User: The target is the ribosomal processing cysteine protease Prp from a Tissierellia bacterium.

Target sequence: MIKVVFEQEDDYILAFSSKGHAGLAAEGEDIVCAAVSALLFSVVNTLDHYRAMIDLRMSDKGYLRCEIKEGHRDKEIQAILQVAKVGIDSIVQEYSQYISVVVIDRRIMSC

Starting binder: MLSKKEEQNLIFIVARNVAEALKVISKEKDDKGEEEGAEKVIKFFDANEDKPTDPEVLDELLKLAKEFKKAFEKFGLSSIFFDEFEALIKKLKK

Predicted starting complex, target first:
């Protein structure tokens, strides 16, 4: 199962991450993994184009994390991040056995 | 396992999302041609959301994947992940 996490503060997204293997069913999970990758990387490219101050981490095992280091509350940066959120939500709505999404509020995480 | 219809629907979701991202970039670059192209893609997917798998729709999907790759390259952005996207669409044409 693929797990996507959006991290936010006061309803502003500031990071997203994706992890998980093409897992228990080879054909279905391969295409879901590819779709998530295409969607998230198109958003990373858009953030980079807007010269957003991002920290991007990736690994061989299919891990991706993108964090906005400065200025995440800018309207245009948030609009770009919402493209990612809407896209992932759309996939989850029809493919929930292959992918899940969690929204974490950083202020709640200290509890 | 996904059916061909489920795989096509997944590619529609991704393509529509990529088009939204391209619209944002094109507007910032003041590139009206790319902005209008992205908007046409969005309208195409909204109109075809429930359509059966039609060979002409699959051909349009492949064309869109190639156009997305070219658009990202035109703006100097990484386009390598579109190779996987194109491969998925080619799988659907079989």

Reply: All structures and changes in binding described here are computed predictions, not measurements.

User: What does E6A do to the binder?

Reply: It is predicted to be harmless, ranking about level with the start. Position 6, in the binder's first helix, keeps its backbone hydrogen bond with target Y95, so that bond does not need the glutamate side chain. Nearby, binder L2 gains contact with target I31, while binder M1 loses a backbone hydrogen bond with target Y98. The parent sequence, meaning the best design so far, keeps E6.

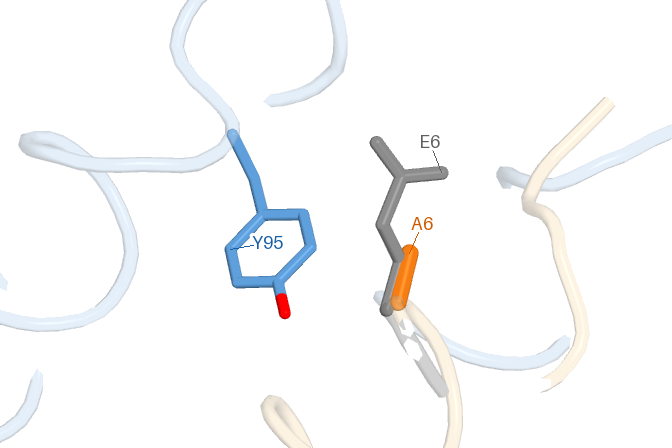
E6A beside target Y95, with the old side chain gray, the new one orange and target residues blue. In every panel, a dashed line is a polar contact in that particular model; the description keeps to bonds found in a majority of the models.

User: How does N9Q+L77F fare?

Reply: This mutant ranks lower and is dropped. In the parent sequence, N9 in the first helix hydrogen-bonds to target E94 and Y95, and the loop residue L77 rests against target N45 and H49. A longer amide could misalign those bonds, or an aromatic ring could crowd the loop. The mutant has no reliable predicted placement, however, and neither replacement can be singled out.

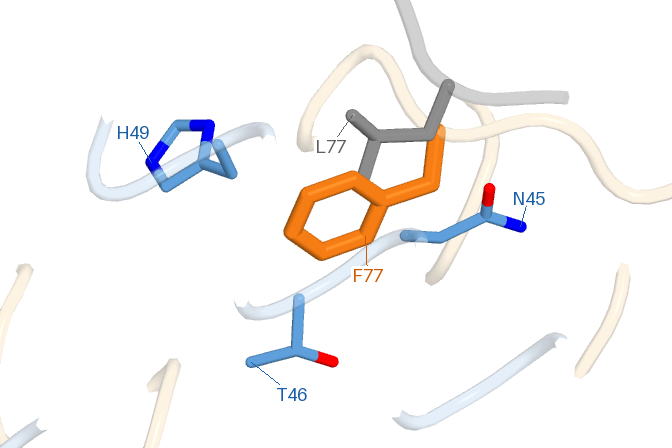
L77F with target N45, T46 and H49.

User: What about shortening a side chain with E7D?

Reply: The result is a poorer predicted binder, so E7 stays. This first-helix glutamate lies against target I31, and the mutant's position on the target is uncertain. Aspartate keeps the charge but has one less methylene to offer a hydrophobic neighbour, and it is less favorable in helices. Either could contribute.

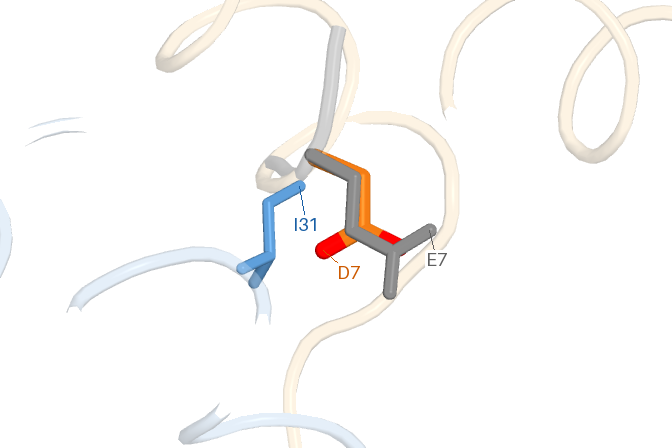
E7D next to target I31.

User: And V14A+V24L, both in the first helix?

Reply: The pair ranks far higher and becomes the parent sequence. A14 touches target A35, as the valine did. V24 lay against target T46, Y50 and I80, whereas L24 keeps the I80 contact and has a backbone hydrogen bond with Y50.

Between the two sites, binder V18 now meets target A38 and S42, and binder A21 also meets S42, although binder F81 loses its contact with that serine. This suggests that the helix settles more closely along the target. Alanine and leucine also favor helices more than valine does. The credit cannot be divided between the replacements.

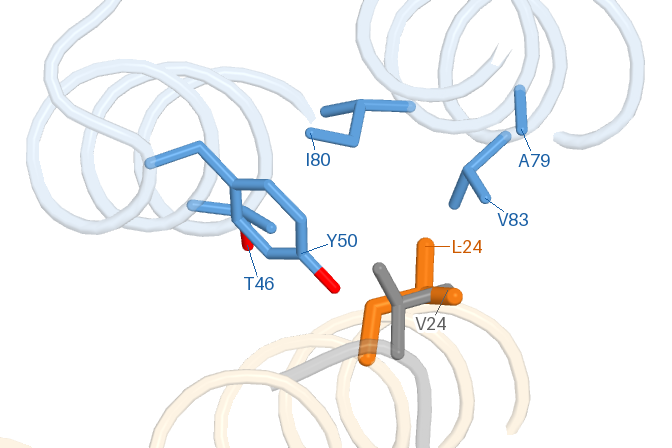
V24L among target T46, Y50, A79, I80 and V83.

User: What happens with F72I+S78Y?

Reply: By the model, this mutant is much less likely to bind, and it is not kept. Binder F72, in the third helix, covers target S42 and N45, while S78 in the following loop has a backbone hydrogen bond with N45. Losing one ring and adding another may disrupt the fit around that asparagine, but the predicted complex is too uncertain to show how.

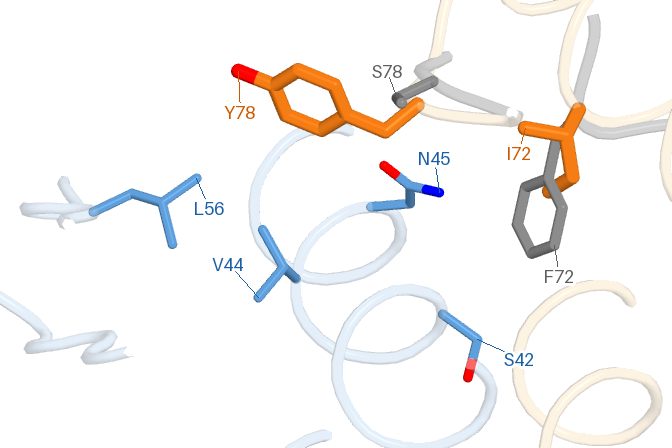
F72I+S78Y with target S42, V44, N45 and L56.

User: Does M1I at the binder's N-terminus matter?

Reply: Yes, it is predicted to be very harmful, so methionine remains. In the parent sequence, M1 has a backbone hydrogen bond with target Y98. Isoleucine could in principle make the same bond, yet the mutant cannot be placed with confidence. That contact does not explain so large a drop.

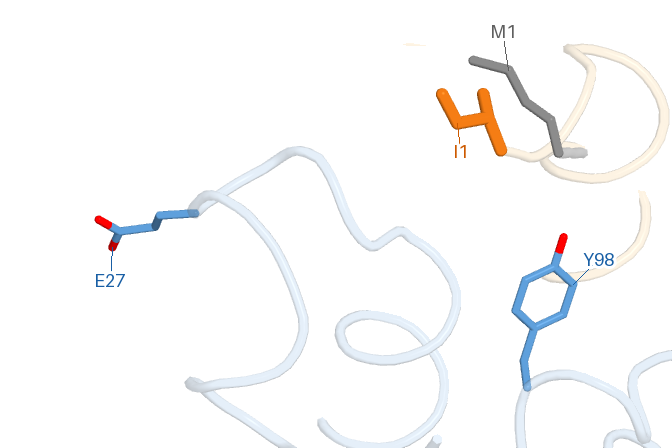
M1I near target E27 and Y98.

User: How about E6M+F85Y?

Reply: It ranks far lower, with no dependable binding arrangement, and is discarded. E6 has its backbone hydrogen bond with target Y95, and F85 in the binder's fourth helix sits against target A38. Methionine removes a charge, while tyrosine adds a hydroxyl near a nonpolar methyl group that cannot hydrogen-bond to it. Either replacement could be responsible.

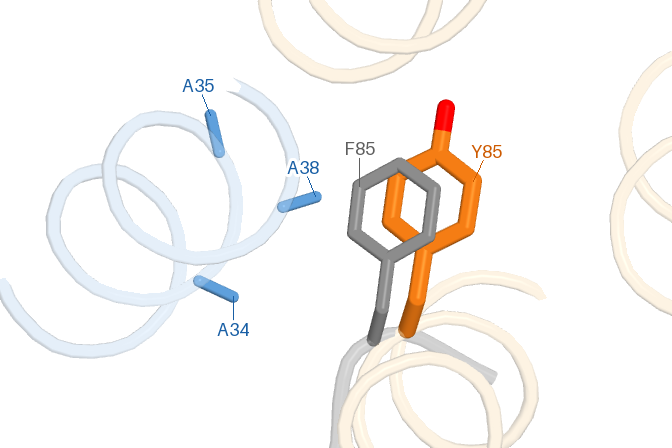
F85Y facing target A34, A35 and A38.

User: What if position 6 changes alone, with E6Q?

Reply: That gives a poorer predicted binder, and the parent sequence stands. Q6 preserves the backbone hydrogen bond and also leans on target Y95, while binder L88 gains contact with target A34. These additions do not account for the decline. Nor is lost charge a sufficient explanation, since alanine was tolerated in the starting sequence.

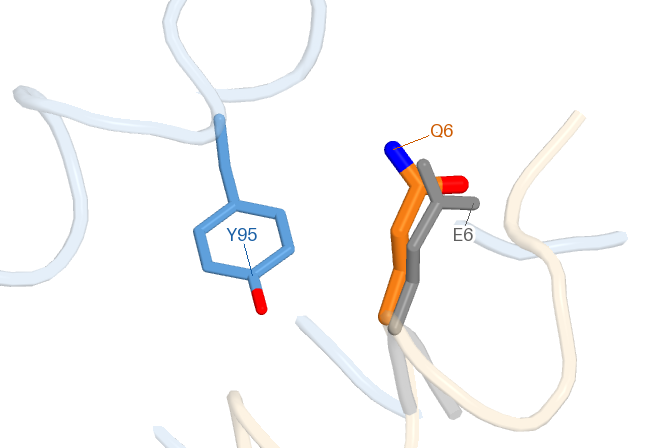
E6Q alongside target Y95.

User: What is predicted for K70D?

Reply: The mutant is far less likely to bind, according to the model, and is set aside. K70, in the binder's third helix, has no consistent contact with the target, and the mutant's placement is unresolved, so contacts offer no explanation. Reversing the charge with a residue that forms helices poorly might unsettle the binder itself.

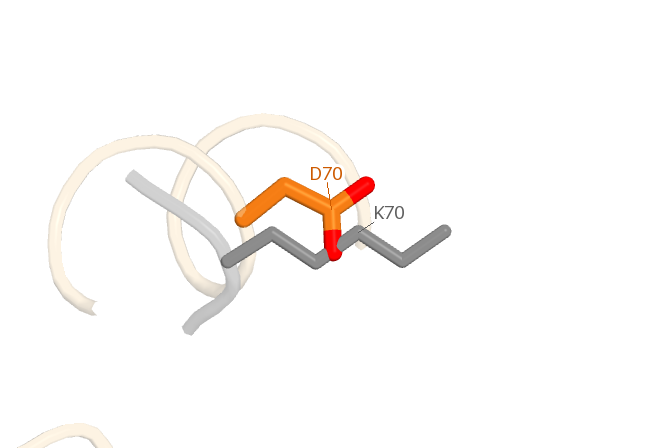
K70D, with no target residue close enough to be drawn.

User: And S78E?

Reply: It ranks much lower, so serine is retained. The backbone hydrogen bond between this binder loop position and target N45 cannot be confirmed in the mutant, whose docking is uncertain. The loop may need a small residue to hold its shape. That would also fit the earlier mutant containing S78Y, though F72I accompanied it.

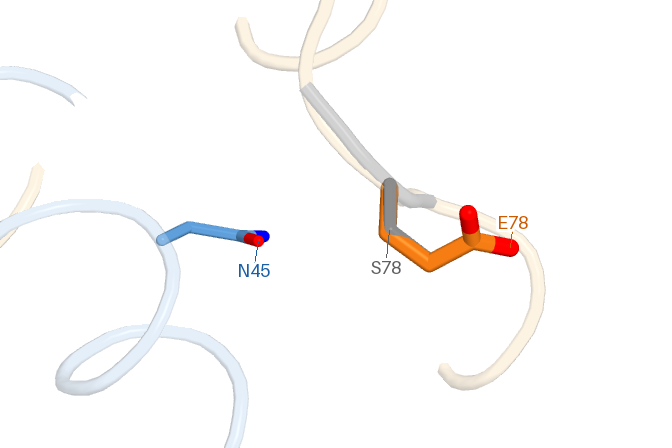
S78E beside target N45.

User: What does a larger hydrophobic residue do in L88F?

Reply: The replacement is predicted to be strongly harmful and is not carried forward. L88, in the binder's fourth helix, contacts target I31, and with phenylalanine the model finds no convincing fit. A broad, rigid ring may be harder to accommodate there than leucine's compact branch.

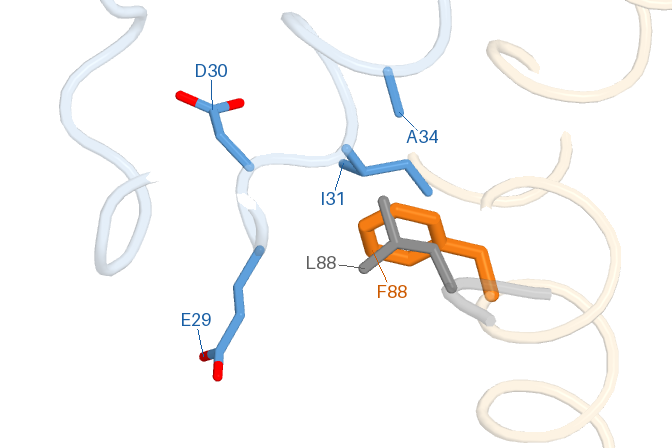
L88F with target E29, D30, I31 and A34.

User: Returning to position 6, how does E6L do?

Reply: It makes a much poorer predicted binder, so E6 stays again. The complex becomes too uncertain to tell whether the backbone hydrogen bond with target Y95 survives. Leucine, glutamine and the methionine-containing pair all do worse, whereas alanine was neutral in the starting sequence. Larger uncharged side chains may suit this spot poorly, though the contacts do not show why.

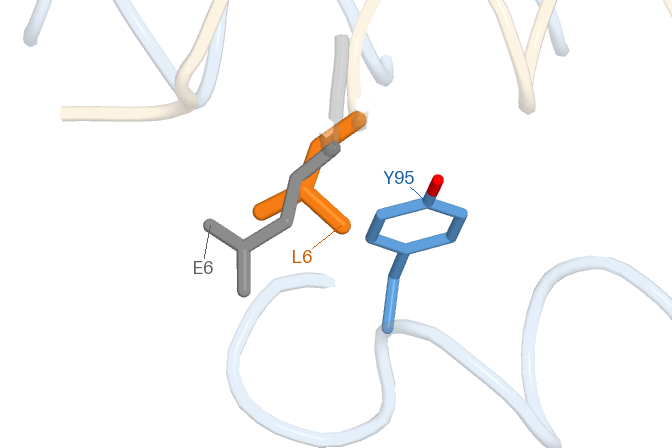
E6L next to target Y95.

User: Is M1L any different from the isoleucine version?

Reply: No, it too ranks far below the parent sequence and is dropped. M1's backbone hydrogen bond with target Y98 gives way to an uncertain placement of the whole binder. Both branched residues are hydrophobic like methionine, so that property alone appears insufficient here.

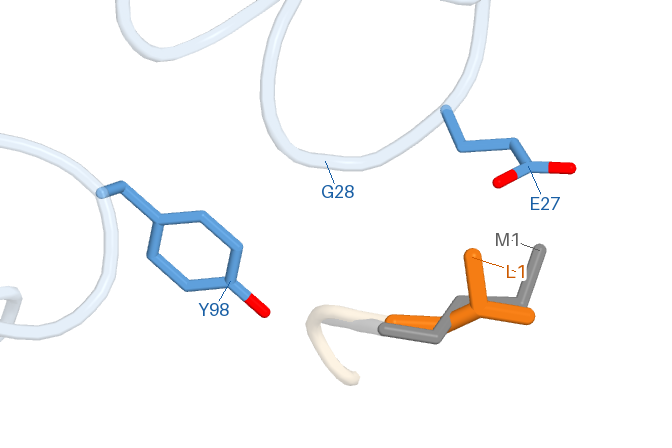
M1L near target E27, G28 and Y98.

User: What comes of L77M?

Reply: Binding is much less likely by the model, and leucine is kept. This binder loop residue nestles against target N45 and H49, but the mutant has no trustworthy docked structure. Methionine is similar in size, though unbranched and more flexible. Together with the earlier pair containing L77F, this hints that leucine's particular shape matters.

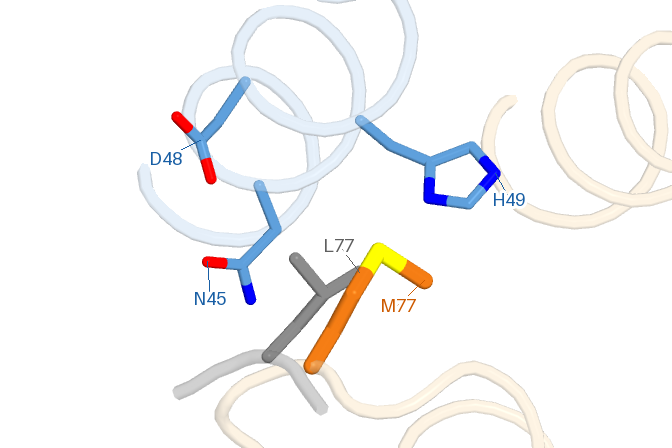
L77M with target N45, D48 and H49.

User: How does F82W+F85W in the fourth helix turn out?

Reply: The pair is predicted to be very harmful and is not adopted. F82 only grazes target A38 and S42, while F85 rests on A38. Both tryptophans contact A38, but binder V18 loses that same residue, binder A21 loses target S42, and binder F72 loses target N45. The larger rings may prop the binder away from the surface, gaining contact locally at their neighbours' expense. Their separate effects are unknown.

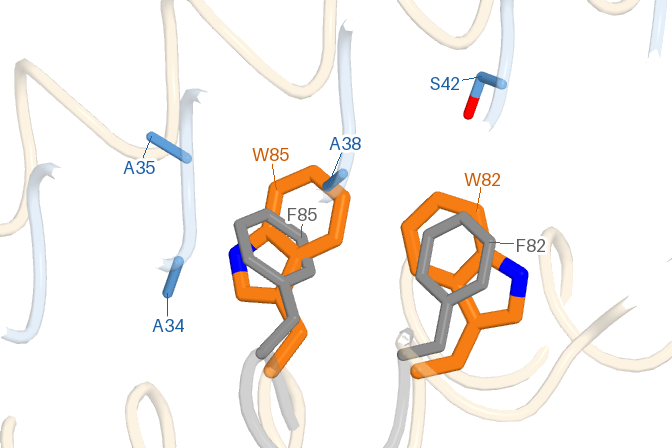
F82W+F85W facing target A34, A35, A38 and S42.

User: What about V18I?

Reply: This mutant is a far better predicted binder and becomes the parent sequence, carrying V14A+V24L with it. V18, midway along the first helix, touches target A38 and S42. I18 keeps both and also reaches L39, while binder N17 gains contact with target G87. The extra carbon probably fills space beside the target's leucine while preserving valine's branched shape. As the only replacement, V18I gets the credit.

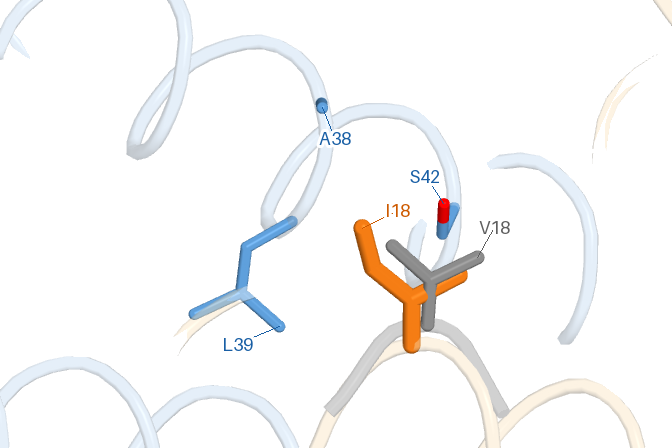
V18I against target A38, L39 and S42.

User: On that background, what does M1S do?

Reply: It ranks far lower and is discarded. M1 now only brushes target Y98, yet with a small polar serine the binder's placement becomes doubtful. As with isoleucine and leucine, the contacts leave the preference for methionine unexplained.

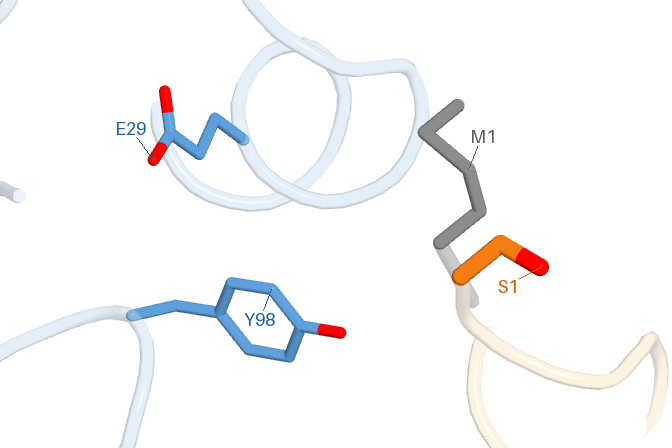
M1S near target E29 and Y98.

User: And the combination M1S+F81H?

Reply: It is also a much poorer predicted binder, leaving the parent sequence unchanged. S1 skims target Y98 as M1 did, and H81 in the fourth helix keeps the contact F81 had with target F41. Binder L2 gains contact with target G28, but binder K91 loses its salt bridge to target E29. Histidine is a more polar partner for F41, but M1S alone already causes a large drop, so F81H cannot be blamed from this result.

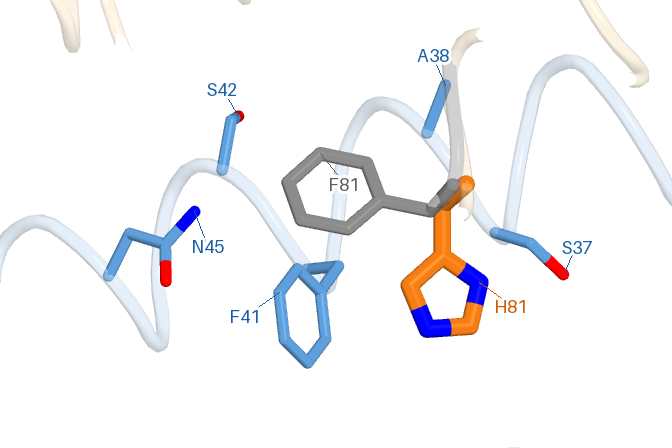
F81H with target S37, A38, F41, S42 and N45.

User: Which design is best overall?

Reply: V14A+V18I+V24L ranks far higher than the start and has a confidently predicted interface.

Final binder: MLSKKEEQNLIFIAARNIAEALKLISKEKDDKGEEEGAEKVIKFFDANEDKPTDPEVLDELLKLAKEFKKAFEKFGLSSIFFDEFEALIKKLKK

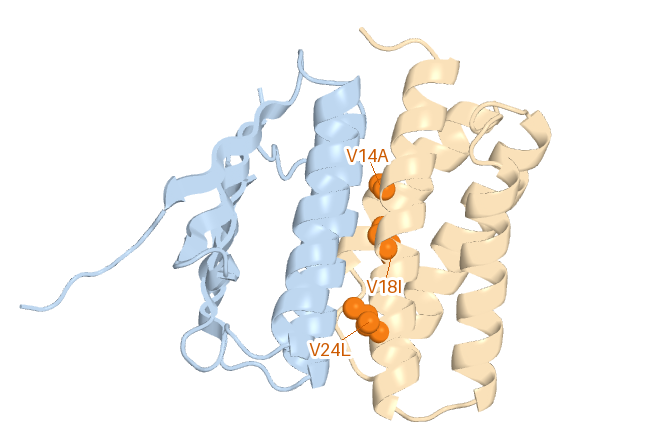
The whole final complex, with the target pale blue, the binder pale orange and side chains that differ from the start as orange spheres.

User: What does this target want from a binder?

Reply: The predictions favor a long first helix with closely fitted hydrophobic side chains. Binder L10 meets target I31, V32, A35, I91 and Y95, small A14 and A21 face target A35 and S42, I18 spans target A38, L39 and S42, and L24 reaches target I80. Isoleucine at 18 has the clearest individual support, while A14 and L24 are supported as a pair.

Polar contacts flank this core: binder N9 with target E94 and Y95, binder E28 with target H49, and binder K91 with target E29. Binder F72, L77 and a small S78 gather around target N45. In the fourth helix, the predictions favor keeping phenylalanines at 81, 82 and 85 against target F41, A38 and A35, and leucine at 88 against target I31.

They disfavor extra bulk at binder 88 or at 82 and 85 together, larger uncharged residues at 6, aspartate at 7 or 70, methionine at 77, glutamate at 78, and every tested replacement of M1. Modest adjustments along the first helix bring the predicted gains, while additional contacts alone do not guarantee a better predicted binder.